# Tuning a nanobody against a MarR-type protein

The starting design was a 119-residue nanobody (VHH), modelled with its CDR3 loop lying against helices of an HTH marR-type domain-containing protein from Candidatus Kaiserbacteria.

Target: MCLIYQQDLENAKFYIGAPTLRSRVLDTARKISKILTYMTRNNVATSPPPTRAETLQNISNAWRGIKQHMHVRIGERVRAERITSLPQCMALGSICARTDMTIKKIAELLGITSPAATQLIQELASQDLVKKVPNPEDSRSLLLHPTAAGKRNLAKTDKIVTQEFEKILTSLTDDELAEYARLTKKIATTIYEK

Starting nanobody: QVQLQESGGGLVQSGGSLRLSCAASRNISIFAELGWYRQAPGNQRELVASILDNGKITYVDSVKGRFTISRDIAENTVYLQMNSLNPEDTAVYYCKGIRLSIFFPLAYWGKGTQVTVSS

Predicted starting complex, target first:
Amino acid sequence: MCLIYQQDLENAKFYIGAPTLRSRVLDTARKISKILTYMTRNNVATSPPPTRAETLQNISNAWRGIKQHMHVRIGERVRAERITSLPQCMALGSICARTDMTIKKIAELLGITSPAATQLIQELASQDLVKKVPNPEDSRSLLLHPTAAGKRNLAKTDKIVTQEFEKILTSLTDDELAEYARLTKKIATTIYEK
Amino acid sequence: QVQLQESGGGLVQSGGSLRLSCAASRNISIFAELGWYRQAPGNQRELVASILDNGKITYVDSVKGRFTISRDIAENTVYLQMNSLNPEDTAVYYCKGIRLSIFFPLAYWGKGTQVTVSS
């Protein structure tokens, strides 16, 4: 059985389904993100180069704003198109990717409580996006399998996510995008190698 | 969007060899995992072999030493070399790729290729 996601899932903060933060926080984050992007891109200040600590803070501030923006934009589009929510898609995608999925594993993978995972799966099942089937290796648990409708729903959400991700990256030149890809892969590899 | 297409299946005598190919419509470096699965009649689809982005390979016990998974990034292709075939290897073989979206994994499957091993 493949365990390729464990380190990525240990970094579930990167996948954060936004907490229910208010639109005022989003508006402020959007303004701050715009200013930070402009200053970084245009090299406006003549002050000394930032320290490592200052650079890390700048990255953290920008990352928080980007993450918030993505969750809000995707949530708006998902609701407008009446397809599954992001938490439902996170569960559904995990179910599609593995053959041994259970509610307990969903709770672990998503970093949520067992009752929350049970409710999430119940919602998916009521929409005929997931089926619960007997587990031949453990009669006390149920395996989770996607339906054809579930796979189609997930594909629609992936299209939205991909489009919004591409939109936020249009501010990068091709050279900057290639460097961003190199740097993010370097970071991911370091985490993976413990 | 992303399509996986298997080839190389067919009828082979017991003890024989086959090489399966899985061509991707896009650069296979987008996949965090590539793998081969098989499904015999009346059975559930099972993992045969997988290869991770970092090169780590996994085989199911029943094929270790006989089957070899490999990839050629320049050709956008994943291979399964199957040696010392026996009738129990008869199945439809599927290629699978897993891409990581920002919020969730996505699984892509080929349409499958039949492998039949005669006694």
């Amino acid at each position: 059985m493949c365990l390729i996601y464990q380190q990525d899932l240990e970094n579930a903060k990167f996948y954060i389904g936004a907490p229910t933060l208010r639109s005022r926080v989003l508006d402020t984050a959007r303004k701050i993100s715009k200013i930070l992007t402009y200053m970084t891109r245009n090299n406006v200040a003549t002050s000394p180069p930032p320290t490592r600590a200052e650079t890390l803070q700048n990255i953290s501030n920008a990352w928080r704003g980007i993450k918030q923006h993505m969750h809000v934009r995707i949530g708006e589009r998902v609701r407008a198109e009446r397809i599954t929510s992001l938490p439902q898609c996170m569960a559904l995608g995990s179910i599609c990717a593995r053959t041994d999925m259970t509610i307990k594993k969903i709770a672990e993978l998503l970093g949520i409580t067992s009752p929350a995972a049970t409710q999430l799966i119940q919602e998916l099942a009521s929409q005929d996006l997931v089926k619960k089937v007997p587990n031949p290796e453990d009669s006390r648990s149920l395996l989770l399998h996607p339906t054809a409708a579930g796979k189609r729903n997930l594909a629609k959400t992936d299209k939205i996510v991909t489009q919004e991700f591409e939109k936020i990256l249009t501010s990068l030149t091709d050279d900057e995008l290639a460097e961003y890809a190199r740097l993010t892969k370097k970071i991911a590899t370091t985490i993976y190698e413990k | 969007q992303v399509q996986l297409q298997e080839s190389g299946g067919g009828l082979v005598q017991s003890g024989g060899s086959l090489r399966l190919s899985c061509a991707a419509s896009r650069n296979i470096s987008i996949f965090a995992e590539l793998g081969w699965y098989r499904q015999a009649p009346g059975n559930q689809r099972e993992l045969v072999a997988s290869i991770l982005d970092n090169g780590k390979i996994t085989y199911v016990d029943s094929v270790k030493g006989r089957f070899t998974i490999s990839r050629d990034i320049a050709e956008n292709t994943v291979y399964l070399q199957m040696n010392s075939l026996n009738p129990e290897d008869t199945a439809v073989y599927y290629c699978k790729g897993i891409r990581l979206s920002i919020f969730f994994p996505l699984a892509y499957w080929g349409k499958g290729t039949q492998v039949t091993v005669s006694s």

All structures and binding effects here came from computation, not experiment. Numbering is sequential along each chain rather than following an antibody scheme.

The binder's I102, F103, F104 and L106 covered a largely hydrophobic target patch including I74, L86, C89, L154, V161 and F165, while P105 rested on target G93, S94 and A97. Binder R99 formed a salt bridge with target D158, and K96 hydrogen-bonded to the backbone of target A97.

## 1. L34M/T58N

Neither L34 in CDR1 nor T58 in CDR2 touched the target consistently. The L34M/T58N mutant brought no predicted gain or loss, so the starting design stayed. Both new side chains remained off the interface, which probably explains the result, although binder F104 picked up target M90.

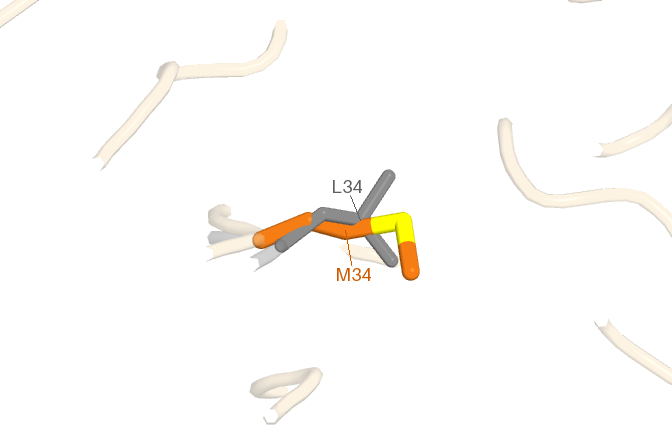
L34M, with the old side chain gray and the new one orange; target residues, blue in other close-ups, are too distant to appear. Dashes in these pictures mark polar contacts in a single prediction; only those that persist from model to model count as bonds in the text.

## 2. F31L/K96R/I102L

F31 in CDR1 had no lasting contact, while in CDR3, K96 bonded to target A97 and I102 leaned on target V161 and F165. Basically, F31L/K96R/I102L pushed predicted binding upward, making this the best design so far.

R96 and L102 kept the same partners, and L31 still had none. Binder R45, F104 and A107 gained target T99, M90 and C96 respectively, while P105 lost A97. The reshaped side chains may have seated the loop better, but no single substitution can be credited.

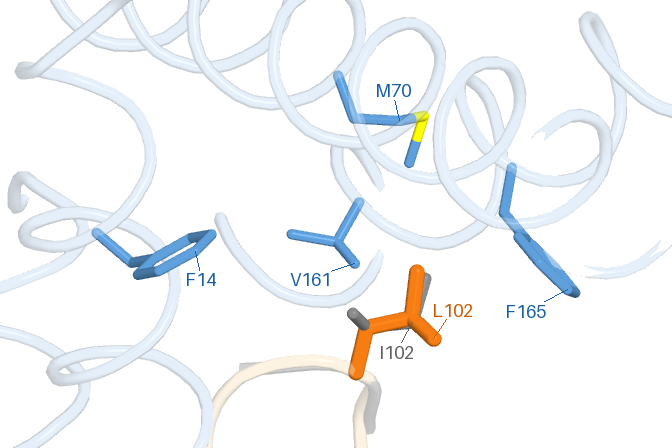
I102L beside target F14, M70, V161 and F165.

## 3. F103Y/F104S

In CDR3, F103 lay against target I74, L86 and V161, and F104 nestled among L86, C89, M90, L154, T157 and D158. With F103Y/F104S in place, predicted binding fell sharply, and the pair was dropped. No reliable bound arrangement emerged. The likely cause was serine, too small and polar to replace a phenyl ring in that pocket.

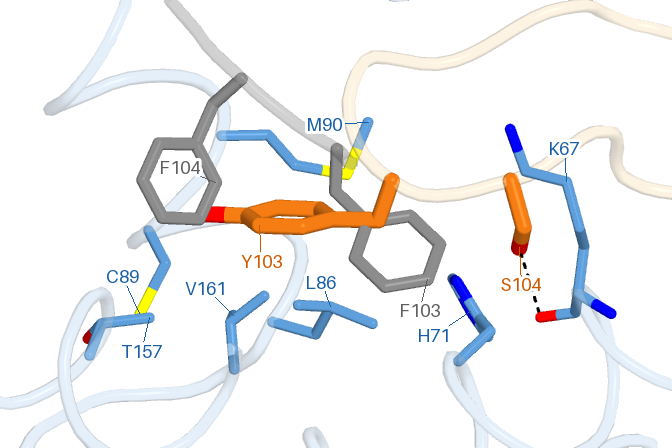
F103Y/F104S with target residues including L86, C89, M90 and V161.

## 4. R99V/L100R/F104Y

Within CDR3, R99 paired with target D158, L100 had no regular partner, and F104 filled its pocket. The R99V/L100R/F104Y mutant was one to drop, predicted to bind worse.

V99 lost the salt bridge, and binder S101 lost a hydrogen bond to the same aspartate. R100 reached target Y192, and Y104 stayed in the pocket, hydrogen-bonding to D158. Those gains plausibly failed to repay the lost charge pairing.

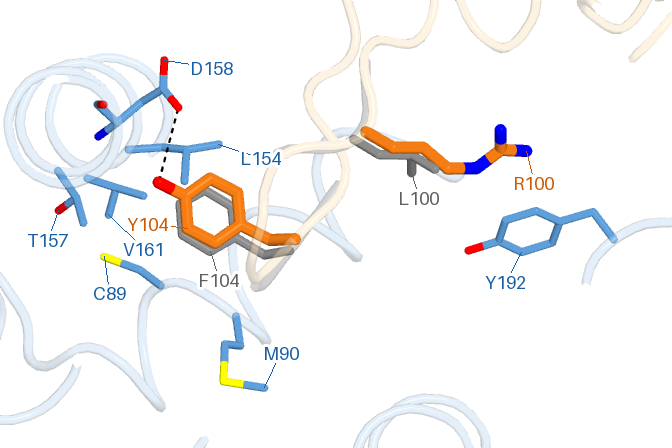
F104Y and L100R with target residues including M90, L154, D158 and Y192.

## 5. L100F/L102F/F104Y

Here the uninvolved L100 and pocket residue F104 changed along with L102, which touched target V161 and F165. Basically, L100F/L102F/F104Y moved computed binding nowhere, and it was not kept.

F100 found no partner, F102 kept the leucine's contacts, and Y104 hydrogen-bonded to the backbone of target L154 and D158. The pocket apparently tolerated tyrosine, which points to R99V or L100R as the previous mutant's problem.

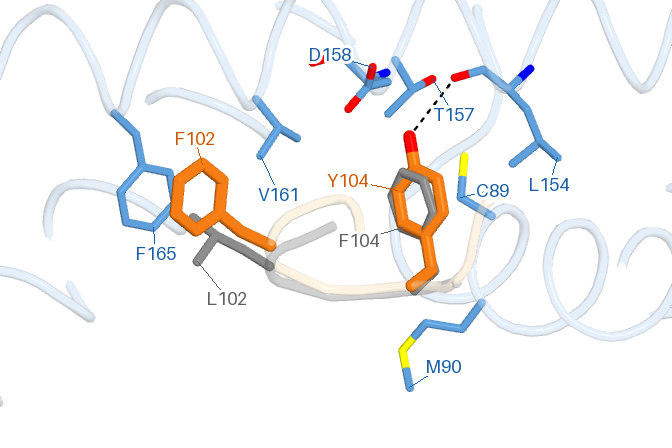
F104Y and L102F with target residues including L154, D158, V161 and F165.

## 6. F103Y/P105D

F103 contacted target I74, L86 and V161, and P105, further along CDR3, sat on target G93. With F103Y/P105D in place, predicted binding stayed level, leaving the best design so far unchanged. Y103 kept the same neighbours, while D105 only grazed target G93 and L154, suggesting that the proline's packing was not essential.

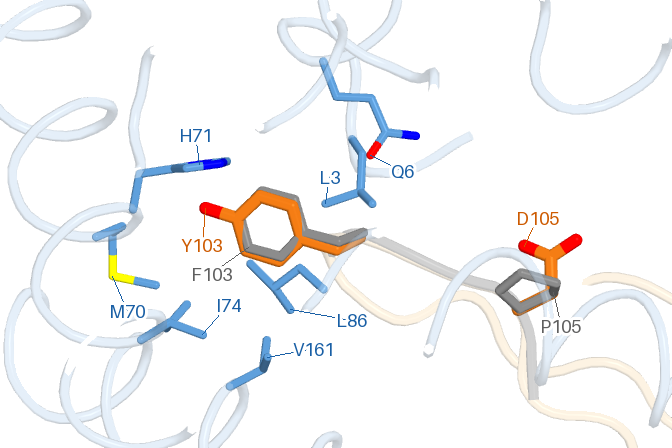
F103Y/P105D with target residues including H71, I74, L86 and V161.

## 7. R99H/F104K/P105M

These CDR3 substitutions replaced the salt bridge partner of target D158, the pocket ring and the proline on target G93. The R99H/F104K/P105M mutant was discarded, with far worse predicted binding. It could not be placed on the target with confidence. Burying a lysine among hydrophobic residues while trading arginine for mostly neutral histidine would be costly, though the effects were not separated.

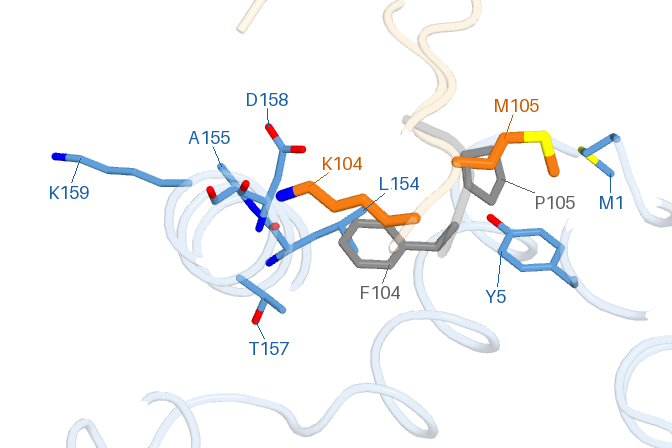
F104K and P105M laid onto the earlier design's pose, near target residues including L154, T157 and D158.

## 8. N54A/F104D

N54 in CDR2 made no persistent contact, whereas F104 occupied the pocket around target M90 and L154. Basically, N54A/F104D drove predicted binding steeply downward, and it was dropped. Again there was no convincing pose. Aspartate probably paid heavily for leaving water to enter a greasy site bordered by the target's own acidic D158.

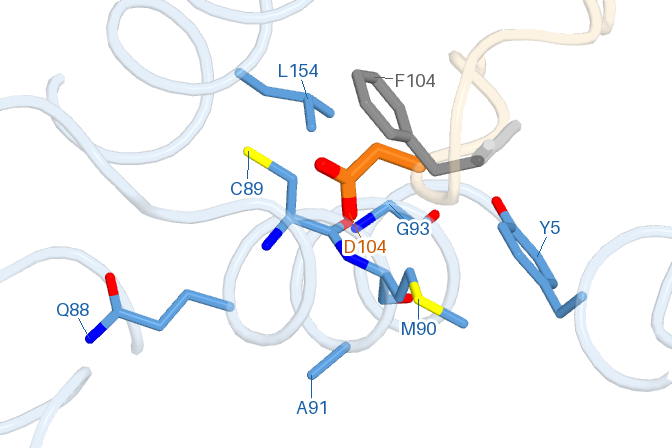
F104D laid onto the earlier design's pose, near target residues including C89, M90 and L154.

## 9. N54Y/F103N

N54 was still unengaged in CDR2, and F103 covered target I74, L86 and V161. With N54Y/F103N in place, predicted binding rose, and this became the best design so far.

The pose shifted, with Y54 lying against target K185, A188 and Y192, and N103 only brushing L86 and M90. Binder S101, L102 and F104 gained packing on target D158, L86 and V161 respectively, while L102 left F165. Tyrosine's broad ring likely supplied a second foothold, and the smaller residue at 103 may have let CDR3 resettle.

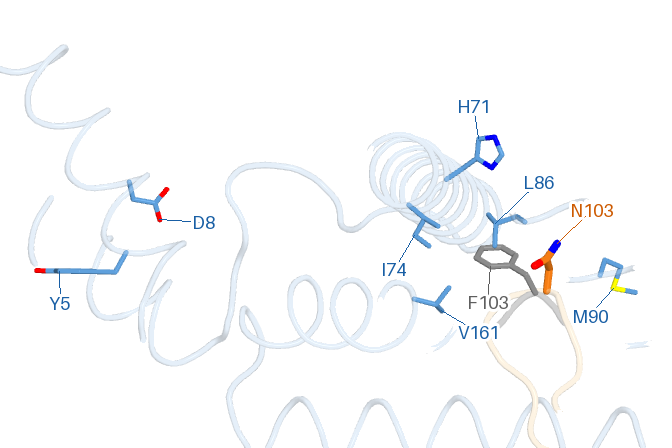
F103N with target residues including I74, L86, M90 and V161.

## 10. Y54N/R96K

This mutant reverted Y54, on the target helix bearing Y192, and R96, bonded to target A97. The Y54N/R96K mutant was predicted to bind worse and was set aside. The pose moved, and N54 scarcely reached Y192. K96 kept the backbone bond and binder R45 gained one to target T99, so lost aromatic packing was the more visible explanation, though lysine may have contributed.

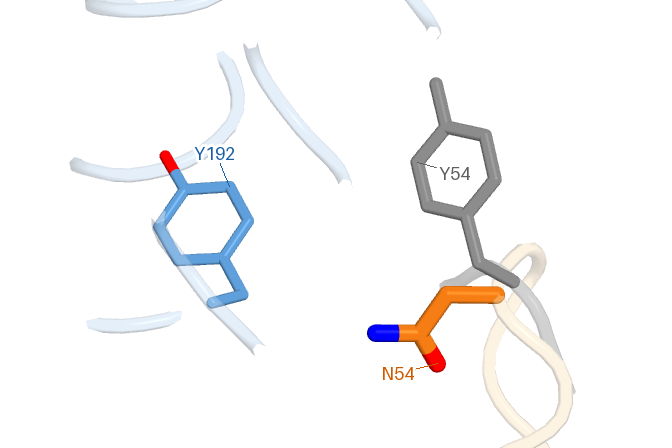
Y54N near target Y192, with the old binder laid onto the new pose.

## 11. I30N/L52Y/D53G

I30 in CDR1 and L52 and D53 in CDR2 all lacked stable target contacts. Basically, I30N/L52Y/D53G left modelled binding where it was and was not carried forward. Y52 reached target Y192 and binder I98 met target A97, while N30 and G53 stayed clear. Extra contacts alone evidently did not guarantee a gain.

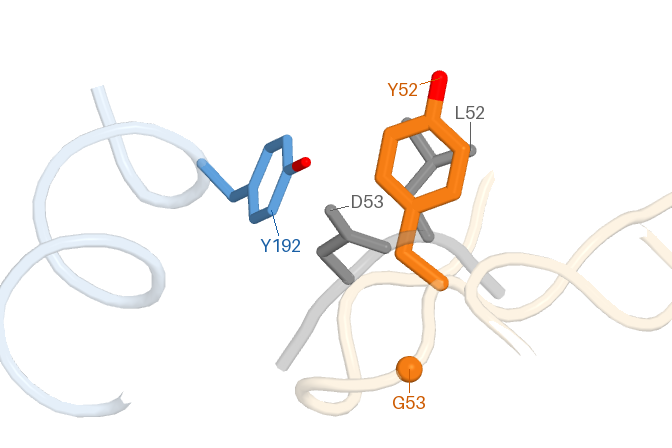
L52Y and D53G near target Y192.

## 12. D53G/L100F

Neither D53, next to Y54, nor L100 in CDR3 had a steady partner on the target. With D53G/L100F in place, predicted binding rose, giving a new best design so far. Neither new residue engaged the target, so the contacts do not explain this. Each had appeared in a neutral mutant, and an effect on loop shape is only a guess.

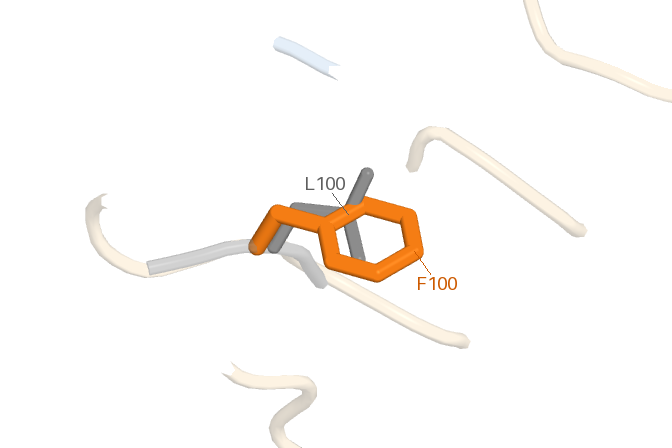
L100F, with no target residue near enough to draw.

## 13. R96K/L102I

In CDR3, R96 held the backbone of target A97, and L102 now touched target L86 and V161. The R96K/L102I mutant was rejected for weaker predicted binding.

K96 kept the bond, but I102 traded L86 for F165, and binder N103 and F104 lost target M90 and V161 respectively. Isoleucine's branching near the backbone may have disturbed the loop's fit. However, R96K also featured in mutant 10, so it could share the blame.

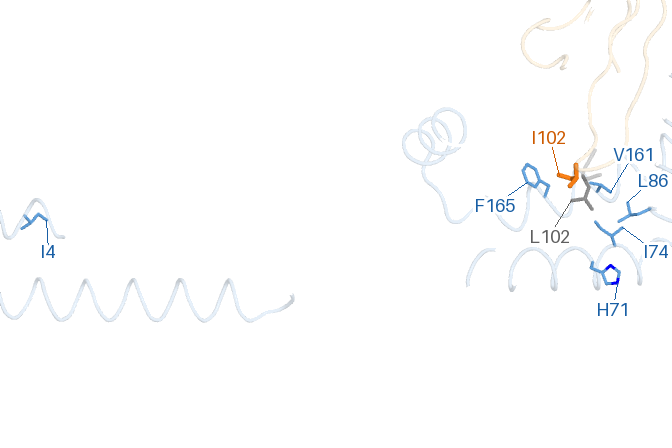
L102I with target residues including L86, V161 and F165.

## 14. Y54F/S101I

Y54 in CDR2 lay along target K185, A188, T189 and Y192, while S101 in CDR3 touched and hydrogen-bonded to target D158. Basically, Y54F/S101I sent predicted binding far lower, and it was dropped.

In a shifted pose, F54 retained only Y192, and I101 moved onto target V161, T162 and F165. Binder residues 102 to 104 each lost packing, and target R98 paired with binder E33 but approached the like-charged R96. Either missing hydroxyl, or isoleucine's bulk, could have been responsible.

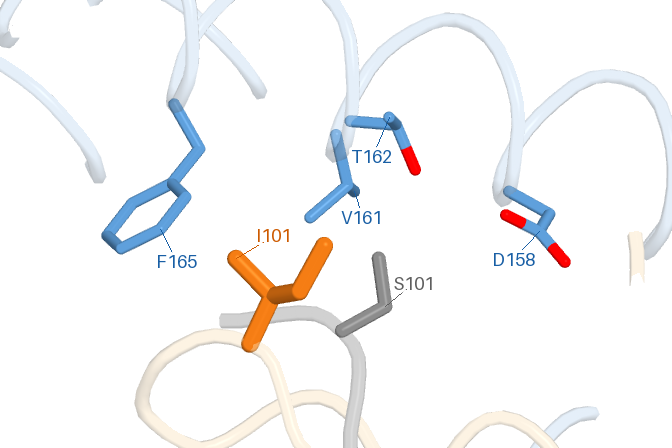
S101I beside target D158, V161, T162 and F165.

## 15. Y54N/R96I

Y54 provided the CDR2 contact around target Y192, and R96 the bond to target A97. With Y54N/R96I in place, predicted binding fell drastically, and neither was kept. No dependable pose remained. Unlike lysine, isoleucine has no side-chain hydrogen bond donor, so two anchors were probably lost together.

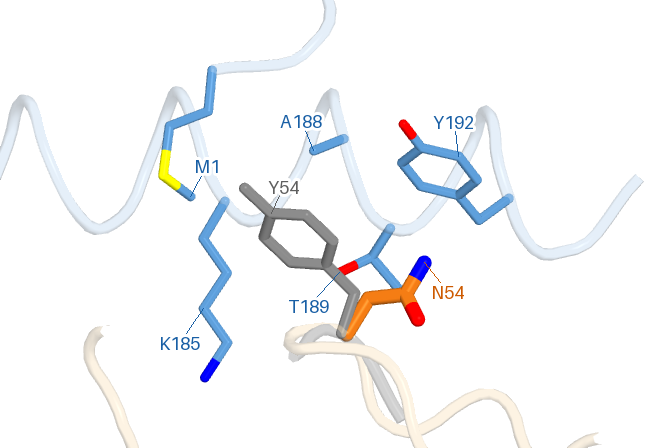
Y54N laid onto the earlier design's pose, near target residues including K185, A188, T189 and Y192.

## The best design and what this target wants

The overall best was mutant 12, carrying F31L/D53G/N54Y/K96R/L100F/I102L/F103N. It was predicted to bind far better than the start, with moderate confidence in the modelled interface.

Final nanobody: QVQLQESGGGLVQSGGSLRLSCAASRNISILAELGWYRQAPGNQRELVASILGYGKITYVDSVKGRFTISRDIAENTVYLQMNSLNPEDTAVYYCRGIRFSLNFPLAYWGKGTQVTVSS

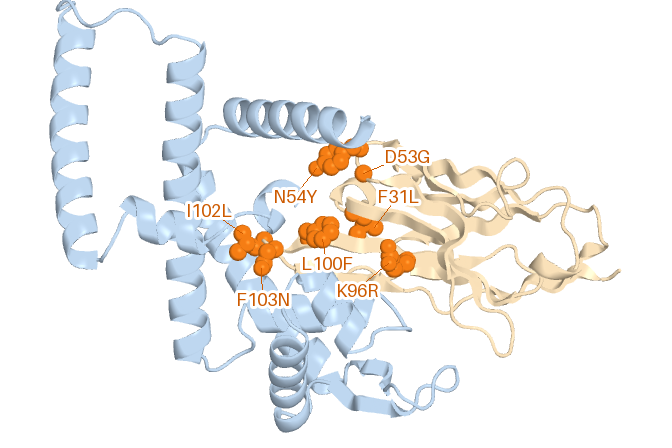
The final complex, with the target pale blue, the binder pale orange and side chains that differ from the start as orange spheres.

The predictions favor an aromatic residue at binder position 104, in the pocket around target C89, M90 and L154, flanked by leucines at 102 and 106 (the latter never varied). They favor R99 and S101 as polar partners for target D158, arginine at 96 for the backbone of target A97, and tyrosine at 54 against the helix spanning target K185 to Y192. Positions 103 and 105 looked more forgiving, and G53 with F100 helped for unclear reasons.

Since substitutions always came in groups, individual preferences remain inferences. On that basis, the predictions argue against small polar or charged residues at 104, hydrophobic replacements at 96, 99 or 101, and giving up the tyrosine at 54.